# Side-chain swaps in an antibody Fv modelled against ZNRF1

The starting design is an antibody Fv set against the E3 ubiquitin-protein ligase ZNRF1 from Protostomia. All structures and binding effects described here are computed, not measured.

Target: MAGVRWRVADRAGSYLCNGLKCPICSKLVLPDDIECHLVMCLTRPRISYNEDVLTEDKGECVICFEDLQQGDTIARLPCLCVYHKPCIDQWFDVNRSCPEHPID

Starting design: VH: QVQLQQSGAEVMKPGASVKISCKGTGYSMTSGNIEWVKQRPGHGLERIGEISLRNGETNYNEKFRGKATFTADKSSKTAYMQLSSLTSEDSAVYYCARKKGLLTGRAYWGQGTSVTVSS VL: DVLMTQTPLSLPVSLGDQASISCRSSQSFSDLILKLVLEWYLQKPGQSPKLLIYKASDRASGVPDRFSGSGSGTDFTLKISRVEAEDLGVYYCFQDFGSSSTFGGGTKLEIK

This is the structural model for those sequences.
């Protein structure tokens, strides 16, 4: 636990001393709380999305770091982010929020 | 093929600063983070921290807070690490690395940059 | 911080032997959580580290199936079913907890 130098502002200022990054939602959480927090992250419902097929090339899928290309099967989330359908489905196995819009 | 190309070896005096670069090539994306890892001669790997090429967000392992400073240039896909107030303890090989995707480990590694601090 | 303790520090083997390397996390998380963050790396002499295993048991692209990872609780194991000369080097475990991410101390796999 040595060496965390952030200010401790766990309720008022959004900084946590000795925080661990949740591997699921990326929220900083105190070590004593992390296991309970992680269980709660895994039990939140999946975000519903609209499935579609791209009609033109887009940028990159931020889950796999590969291009979104015409003809790919995609998922469009309510936040309007787009991912390959297989990528977001795999992401939702271990995470319940949009990769770019975490609910922390 | 994805490559991380690091800047060349540096020989520095105590108290100086050095800046090491890590340039990504072989793909067009800026997603993901560049991680920095230290290895002193005859020692294991130590994680220093990481920086996002996308938005510049950083995290540092506490041991290196104040020693290492990360910056990035999104357009050139280049991450930088500056080491300040160099001492002999900073003599090491420094690696950059990145994941292949958010759900993988660090599949891509630079070739390493040797920093030697000598009086 | 999360401490990663590897054993043994040095593992002498004959080619063709099975090798087993252990990694223990100081963090007492559930199996599901520790498996999500546990990785294994090989560093051969004079080379950069190479990813072998992520999520405790998933082999990275191009890694032969003689490498397998497993684990439960805080204890994780990398096994090599038949050691080849190209497998010699130092093995590191790693837990990916953001600013608290750390490598284990390393296990040198070497010829008897």
């Amino acid at each position: 636990m040595a060496g965390v130098r952030w200010r401790v502002a766990d309720r008022a200022g959004s900084y946590l001393c000795n925080g661990l990054k949740c591997p699921i939602c990326s929220k900083l959480v105190l070590p004593d709380d992390i296991e309970c927090h992680l269980v709660m992250c895994l039990t939140r419902p999946r975000i519903s999305y609209n499935e579609d097929v791209l009609t033109e090339d887009k940028g990159e899928c931020v889950i796999c770091f590969e291009d979104l290309q015409q003809g790919d099967t995609i998922a469009r989330l309510p936040c309007l982010c787009v991912y390959h359908k297989p990528c977001i489905d795999q992401w939702f196995d271990v995470n319940r929020s949009c990769p770019e819009h975490p609910i922390d | 093929q994805v490559q991380l190309q690091q800047s060349g070896a540096e020989v520095m005096k105590p108290g100086a600063s050095v800046k090491i670069s890590c340039k990504g090539t072989g793909y067009s994306m800026t997603s993901g983070n560049i991680e920095w890892v230290k290895q002193r001669p005859g020692h294991g790997l130590e994680r220093i921290g990481e920086i996002s090429l996308r938005n510049g967000e950083t995290n540092y392992n506490e041991k290196f807070r104040g020693k290492a400073t990360f910056t990035a240039d999104k357009s050139s896909k280049t991450a930088y690490m500056q080491l300040s107030s160099l001492t002999s303890e900073d003599s090491a090989v420094y690696y950059c690395a990145r994941k292949k995707g958010l759900l993988t480990g660090r599949a891509y590694w630079g070739q390493g940059t040797s920093v030697t601090v000598s009086s | 911080d999360v401490l990663m303790t590897q054993t043994p520090l040095s593992l002498p083997v004959s080619l063709g032997d099975q090798a087993s390397i252990s990694c223990r996390s100081s963090q007492s998380f559930s199996d599901l959580i520790l498996k999500l963050v546990l990785e294994w790396y090989l560093q051969k002499p004079g080379q950069s580290p190479k990813l072998l295993i992520y999520k405790a048991s998933d082999r990275a692209s191009g890694v032969p199936d003689r490498f397998s990872g497993s684990g439960s609780g805080t204890d994780f194991t990398l096994k090599i079913s038949r050691v080849e000369a190209e497998d010699l080097g130092v093995y590191y475990c790693f837990q990916d907890f953001g600013s608290s991410s750390t490598f284990g101390g390393g296990t040198k796999l070497e010829i008897k």

Binder residues carry the prefix H: (heavy chain) or L: (light chain), and target residues carry none. Numbering runs sequentially along each chain.

In CDR-H3, H:L102 lies against V62, I63, F65 and W91, with a backbone hydrogen bond to I63, while H:L103 meets I63, Q90 and W91. H:S31 and H:R98 also contact F65, and H:R54 forms a salt bridge with E100. The light chain reaches L20, P23, I24 and the helical residues E35, L38 and V94. Each variant is compared with the reference, the best design so far, initially this one.

(1) H:Y27->E leaves predicted binding unchanged. Neither side chain holds a contact from this CDR-H1 position, which probably explains the tolerance. L:L36 newly touches P23, but the reference stands.

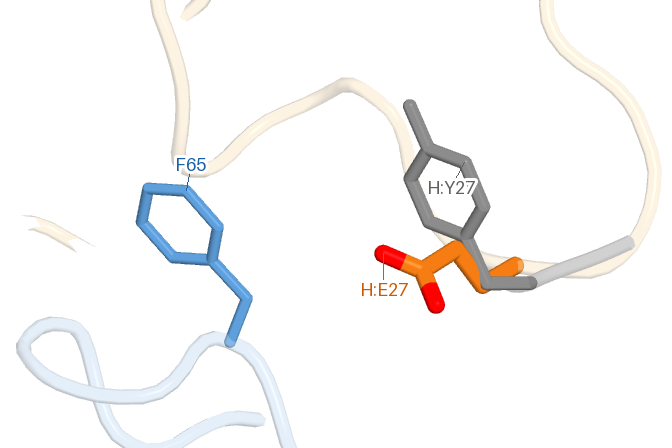
H:Y27->E near F65, with the old side chain gray, the new one orange and target residues blue, as in all close-ups. Here and below, any dashes link polar atoms that lie close in one sampled model; some don't hold up in repeat predictions, and the text doesn't count them.

(2) H:G32->V + H:L102->F gives a predicted loss. The variant cannot be placed reliably, so its contacts are unknown. Valine adds bulk where glycine grazes F65, and a rigid ring may fit poorly in the leucine's hydrophobic site; either could be responsible.

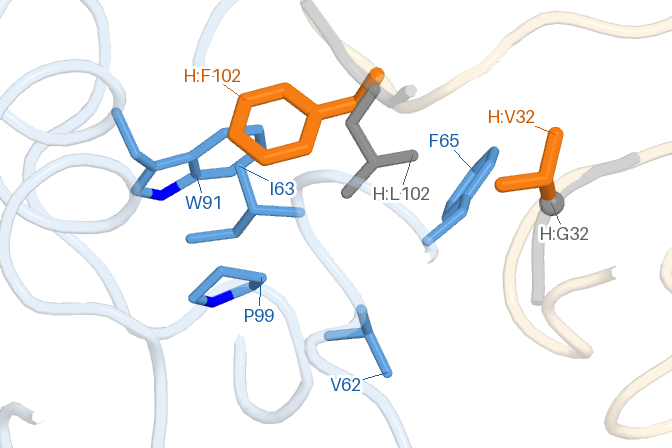
H:G32->V + H:L102->F overlaid on the reference pose, with V62, I63, F65 and W91.

(3) H:G101->L + L:S28->K + L:G98->R is predicted to destabilize the complex, and its pose is uncertain. The original residues only brush the target: H:G101 at I63, C64 and F65, L:S28 at E35, and L:G98 at K21. Larger replacements may lack room, and arginine could repel K21.

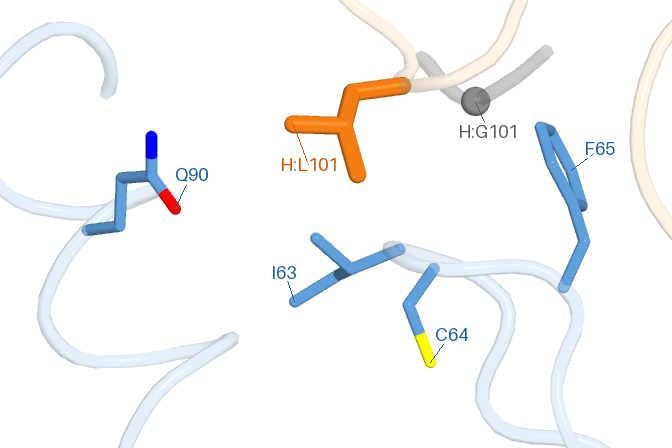
H:G101->L beside I63, C64, F65 and Q90.

(4) With H:G32->L + H:E50->W + H:K100->L, predicted binding is reduced. In the reference, H:G32 and H:K100 skim F65, the latter also C64, while H:E50 makes no lasting contact. Three new hydrophobic side chains might disturb the heavy-chain loops, but no dependable pose is available to show this.

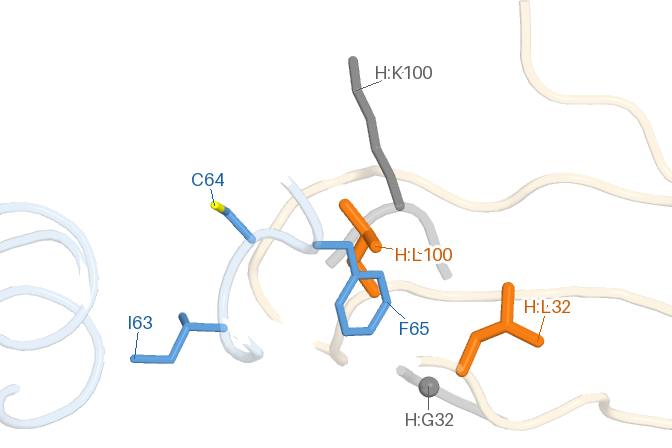
H:G32->L and H:K100->L superimposed on the reference pose, near I63, C64 and F65.

(5) H:S31->D + H:K99->R + L:G98->Y is predicted to be harmful. H:S31 rests on F65, with H:K99 at its edge and L:G98 close to K21. The new arrangement is unresolved, though aspartate seems ill suited to an aromatic neighbour and the nearby acidic E60.

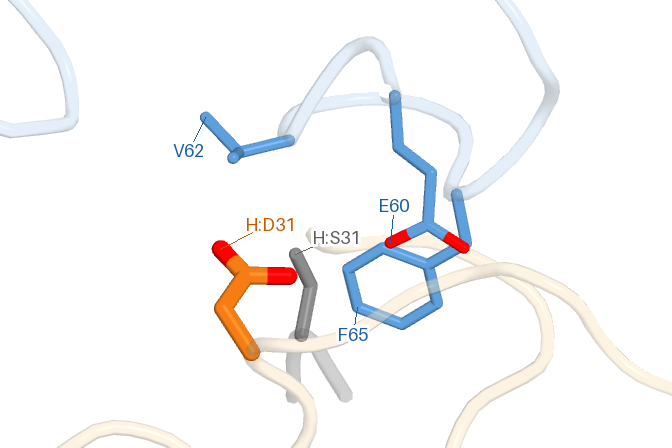
H:S31->D laid onto the reference pose, with E60, V62 and F65.

(6) A predicted loss follows H:L103->R + L:F97->Y. One swap brings charge to the leucine's site among I63, Q90 and W91; the other adds a hydroxyl to the ring against P23. Both could be costly to bury, although the model settles on no clear placement.

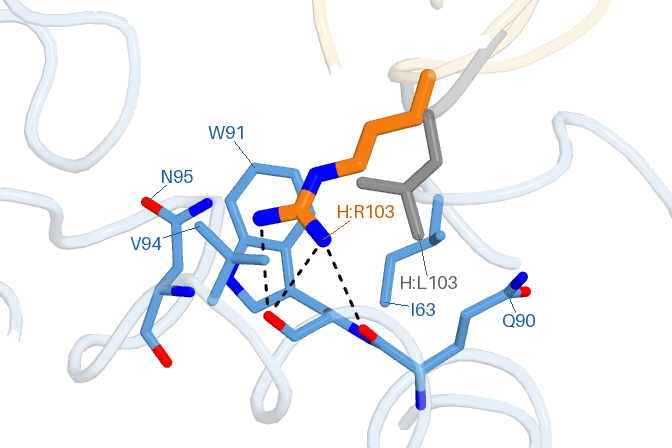
H:L103->R with I63, Q90, W91 and V94.

(7) H:M29->F + H:K100->V + H:L103->D reduces predicted binding and leaves the pose in doubt. H:M29 has no regular contact to lose, and H:K100 only marginal ones. A short, charged aspartate in place of the leucine against I63 and W91 is a plausible cause, though not an isolated one.

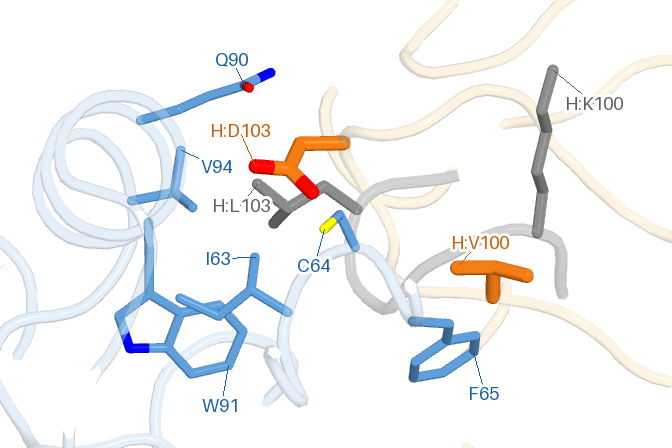
H:K100->V and H:L103->D overlaid on the reference pose, near I63, F65, Q90 and W91.

(8) H:S31->N + L:F97->P is predicted to destabilize the complex. Asparagine enlarges the polar group beside F65, while proline removes the aromatic ring from P23 and constrains CDR-L3. Without a trustworthy pose, these effects cannot be separated.

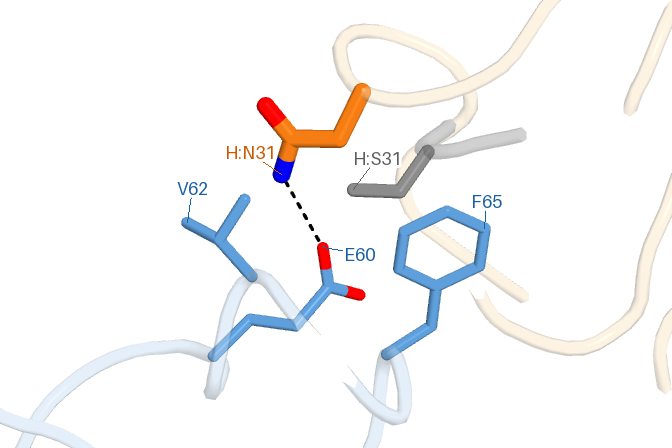
H:S31->N beside E60, V62 and F65.

(9) H:R54->K is predicted to be harmless. The pose shifts, yet lysine keeps the salt bridge to E100, suggesting that either positive side chain serves this CDR-H2 position. Arginine is retained.

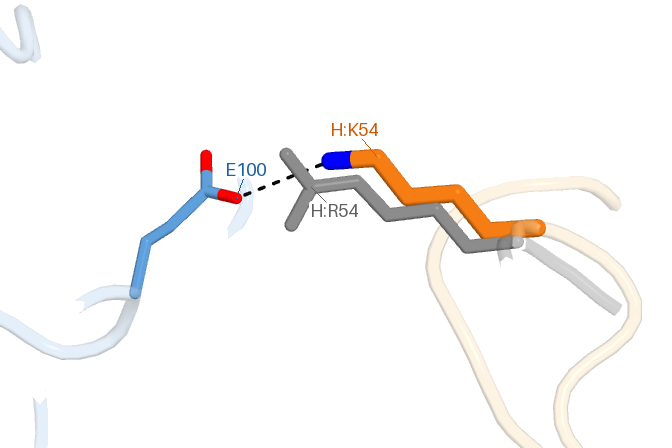
H:R54->K with E100.

(10) Predicted binding is unchanged by L:S100->W. Serine's hydrogen bond to the G19 backbone gives way to one with the N18 backbone, and the ring lies against L20 and P31. However, the pose moves and L:I33 loses contact with E35, perhaps offsetting the added packing. The swap is not kept.

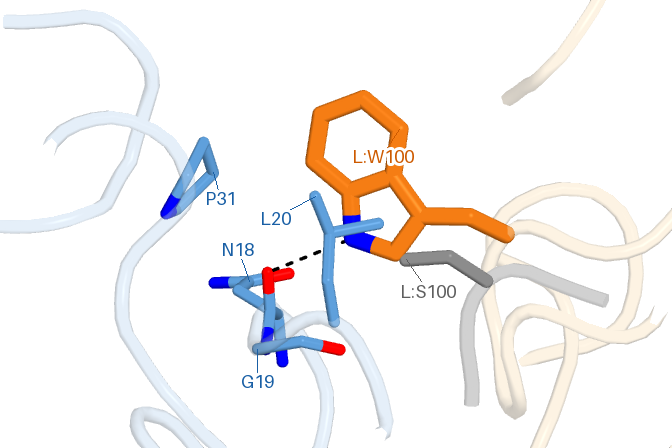
L:S100->W among N18, G19, L20 and P31.

(11) H:N55->Y yields a predicted gain and becomes the reference. Asparagine has no stable partner, whereas the longer tyrosine hydrogen-bonds to E100, plausibly reinforcing the salt bridge from H:R54. Elsewhere, L:F97 gains contact with L20, and L:S30 trades its backbone hydrogen bond to E35 for packing.

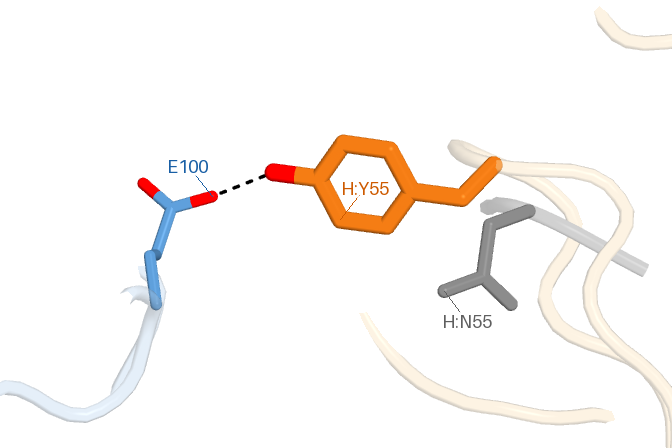
H:N55->Y with E100.

(12) L:S30->G makes no appreciable difference to predicted binding, so the reference stays. Serine's packing against E35 is replaced by a backbone hydrogen bond. As the pose shifts, L:F29 reaches L20 and I34 while L:L36 leaves I24, changes that may cancel.

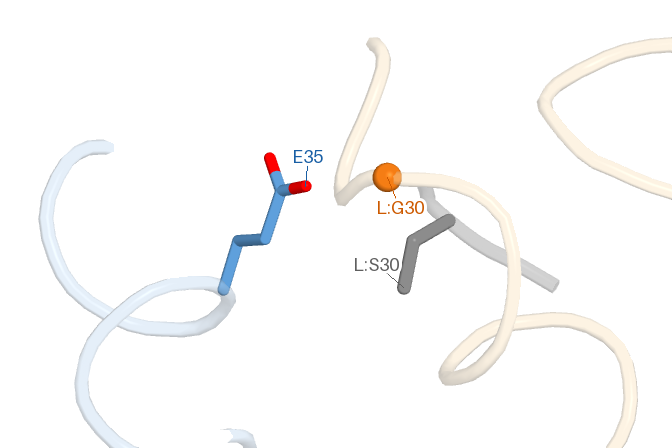
L:S30->G beside E35.

(13) H:S31->L + L:I33->M + L:V37->L is predicted to stabilize the complex, and all three are carried forward. H:L31 gives up the hydrogen bond that serine makes to E60 in the reference, but spreads over E60, V62 and F65; H:S28 also meets F65. L:M33 keeps L38 while losing I34 and E35, and L:L37 loses valine's faint touch on P23. Better cover of V62 and F65 is an attractive explanation, but no swap is tested alone.

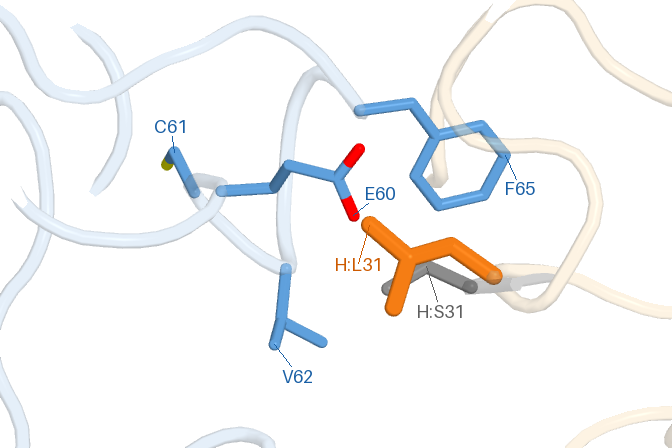
H:S31->L with E60, C61, V62 and F65.

(14) H:L103->E + L:L36->W produces a large predicted loss, with no reliable pose. Glutamate brings charge to the site by I63 and W91, and tryptophan may be too bulky where leucine meets V94. Either could disrupt packing against this target helix.

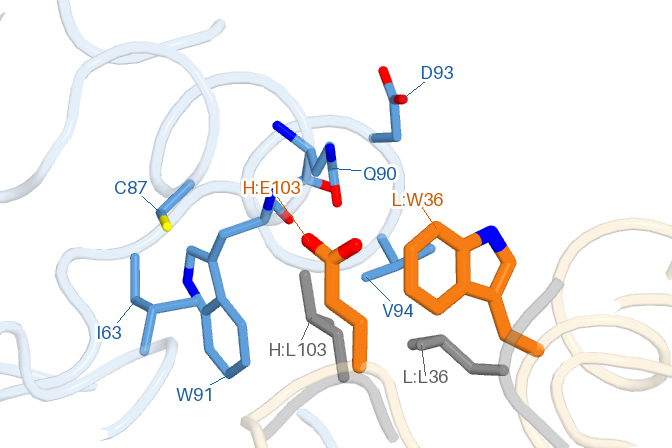
H:L103->E + L:L36->W superimposed on the reference pose, with I63, Q90, W91 and V94.

(15) H:S28->K + H:L31->H + H:L102->W is predicted to be very harmful. In the reference, H:S28 hydrogen-bonds to E60 and the F65 backbone, and both leucines cover V62 and F65. The variant's placement is uncertain, but altering so much around F65 probably spoils a close fit.

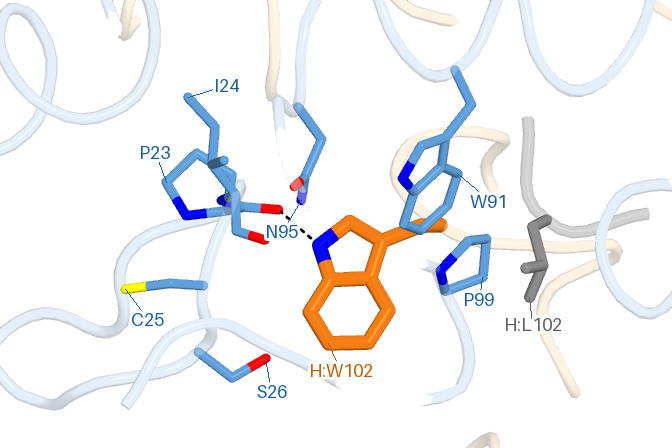
H:L102->W with target residues including P23, I24, W91 and P99.

(16) H:L103->I sharply reduces predicted binding. Isoleucine still contacts I63, Q90 and W91, although the H:Y55 hydrogen bond to E100 disappears. The contacts hardly explain so large an effect; branching nearer the backbone may change how CDR-H3 sits.

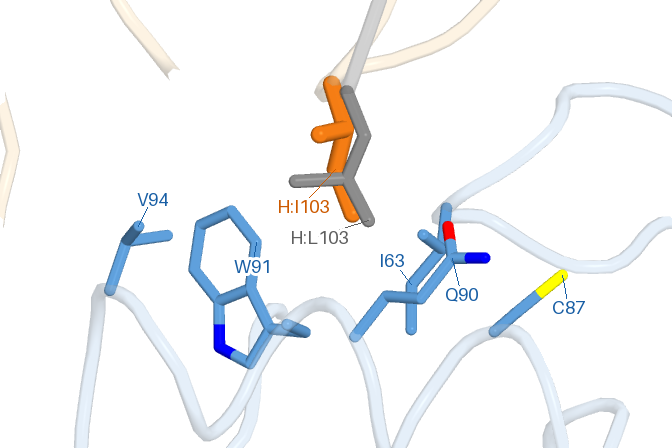
H:L103->I among I63, C87, Q90, W91 and V94.

(17) L:S30->G + L:L34->I is predicted to be helpful, and both swaps are kept. Glycine only grazes E35, where serine has both packing and a backbone hydrogen bond, and neither L:L34 nor L:I34 engages the target steadily. However, L:S28 now contacts E35 and L:F29 contacts L38, suggesting that CDR-L1 resettles. The glycine swap alone is neutral in variant 12, but on an earlier reference, so credit remains unassigned.

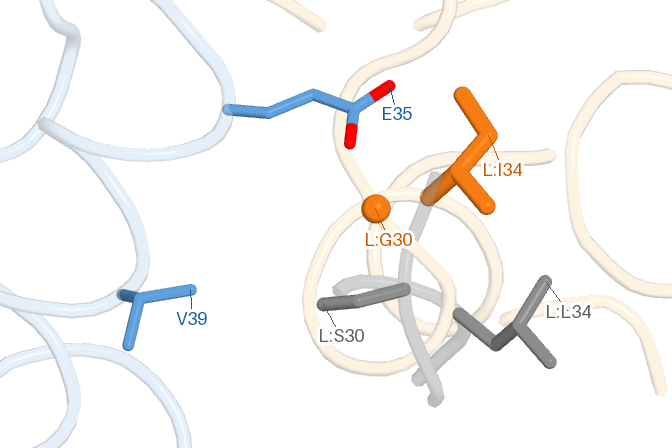
L:S30->G + L:L34->I near E35 and V39.

Variant 17 is the best design overall, with a confidently modelled interface and a large predicted gain over the start. It carries H:S31->L + H:N55->Y + L:S30->G + L:I33->M + L:L34->I + L:V37->L.

Final design: VH: QVQLQQSGAEVMKPGASVKISCKGTGYSMTLGNIEWVKQRPGHGLERIGEISLRYGETNYNEKFRGKATFTADKSSKTAYMQLSSLTSEDSAVYYCARKKGLLTGRAYWGQGTSVTVSS VL: DVLMTQTPLSLPVSLGDQASISCRSSQSFGDLMIKLLLEWYLQKPGQSPKLLIYKASDRASGVPDRFSGSGSGTDFTLKISRVEAEDLGVYYCFQDFGSSSTFGGGTKLEIK

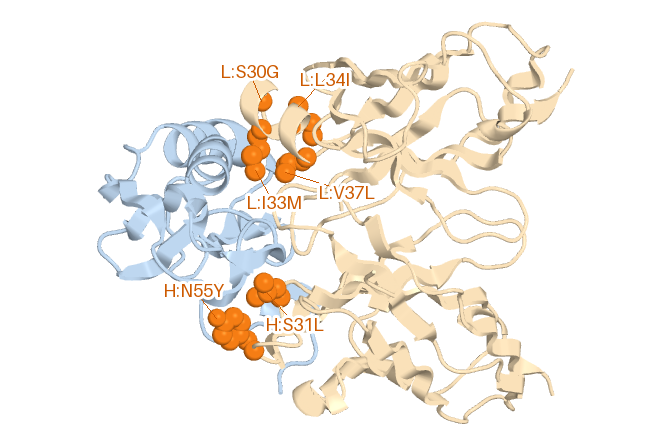
The final complex, with the target pale blue, the binder pale orange and side chains differing from the start as orange spheres.

The predictions favor close hydrophobic cover of V62, I63, F65 and W91, supplied by leucines at H:31, H:102 and H:103, with H:R98 against F65 and a backbone hydrogen bond to I63. Shape appears to matter at H:103, where even isoleucine is poorly tolerated. E100 is best served by arginine or lysine at H:54 together with a hydrogen-bonding tyrosine at H:55.

On the light chain, the favored arrangement places nonpolar residues along I34, L38 and L42, using L:F29, L:L32, L:M33 and L:F97, with the last also on P23 and L:L36 on V94. Polar L:Q27 and L:S28 hydrogen-bond to the P31 backbone and E35, respectively. The predictions discourage charge at H:103, aromatic rings at H:102 and larger residues at H:G32, H:G101 and L:G98, although each of these warnings rests on variants with several swaps.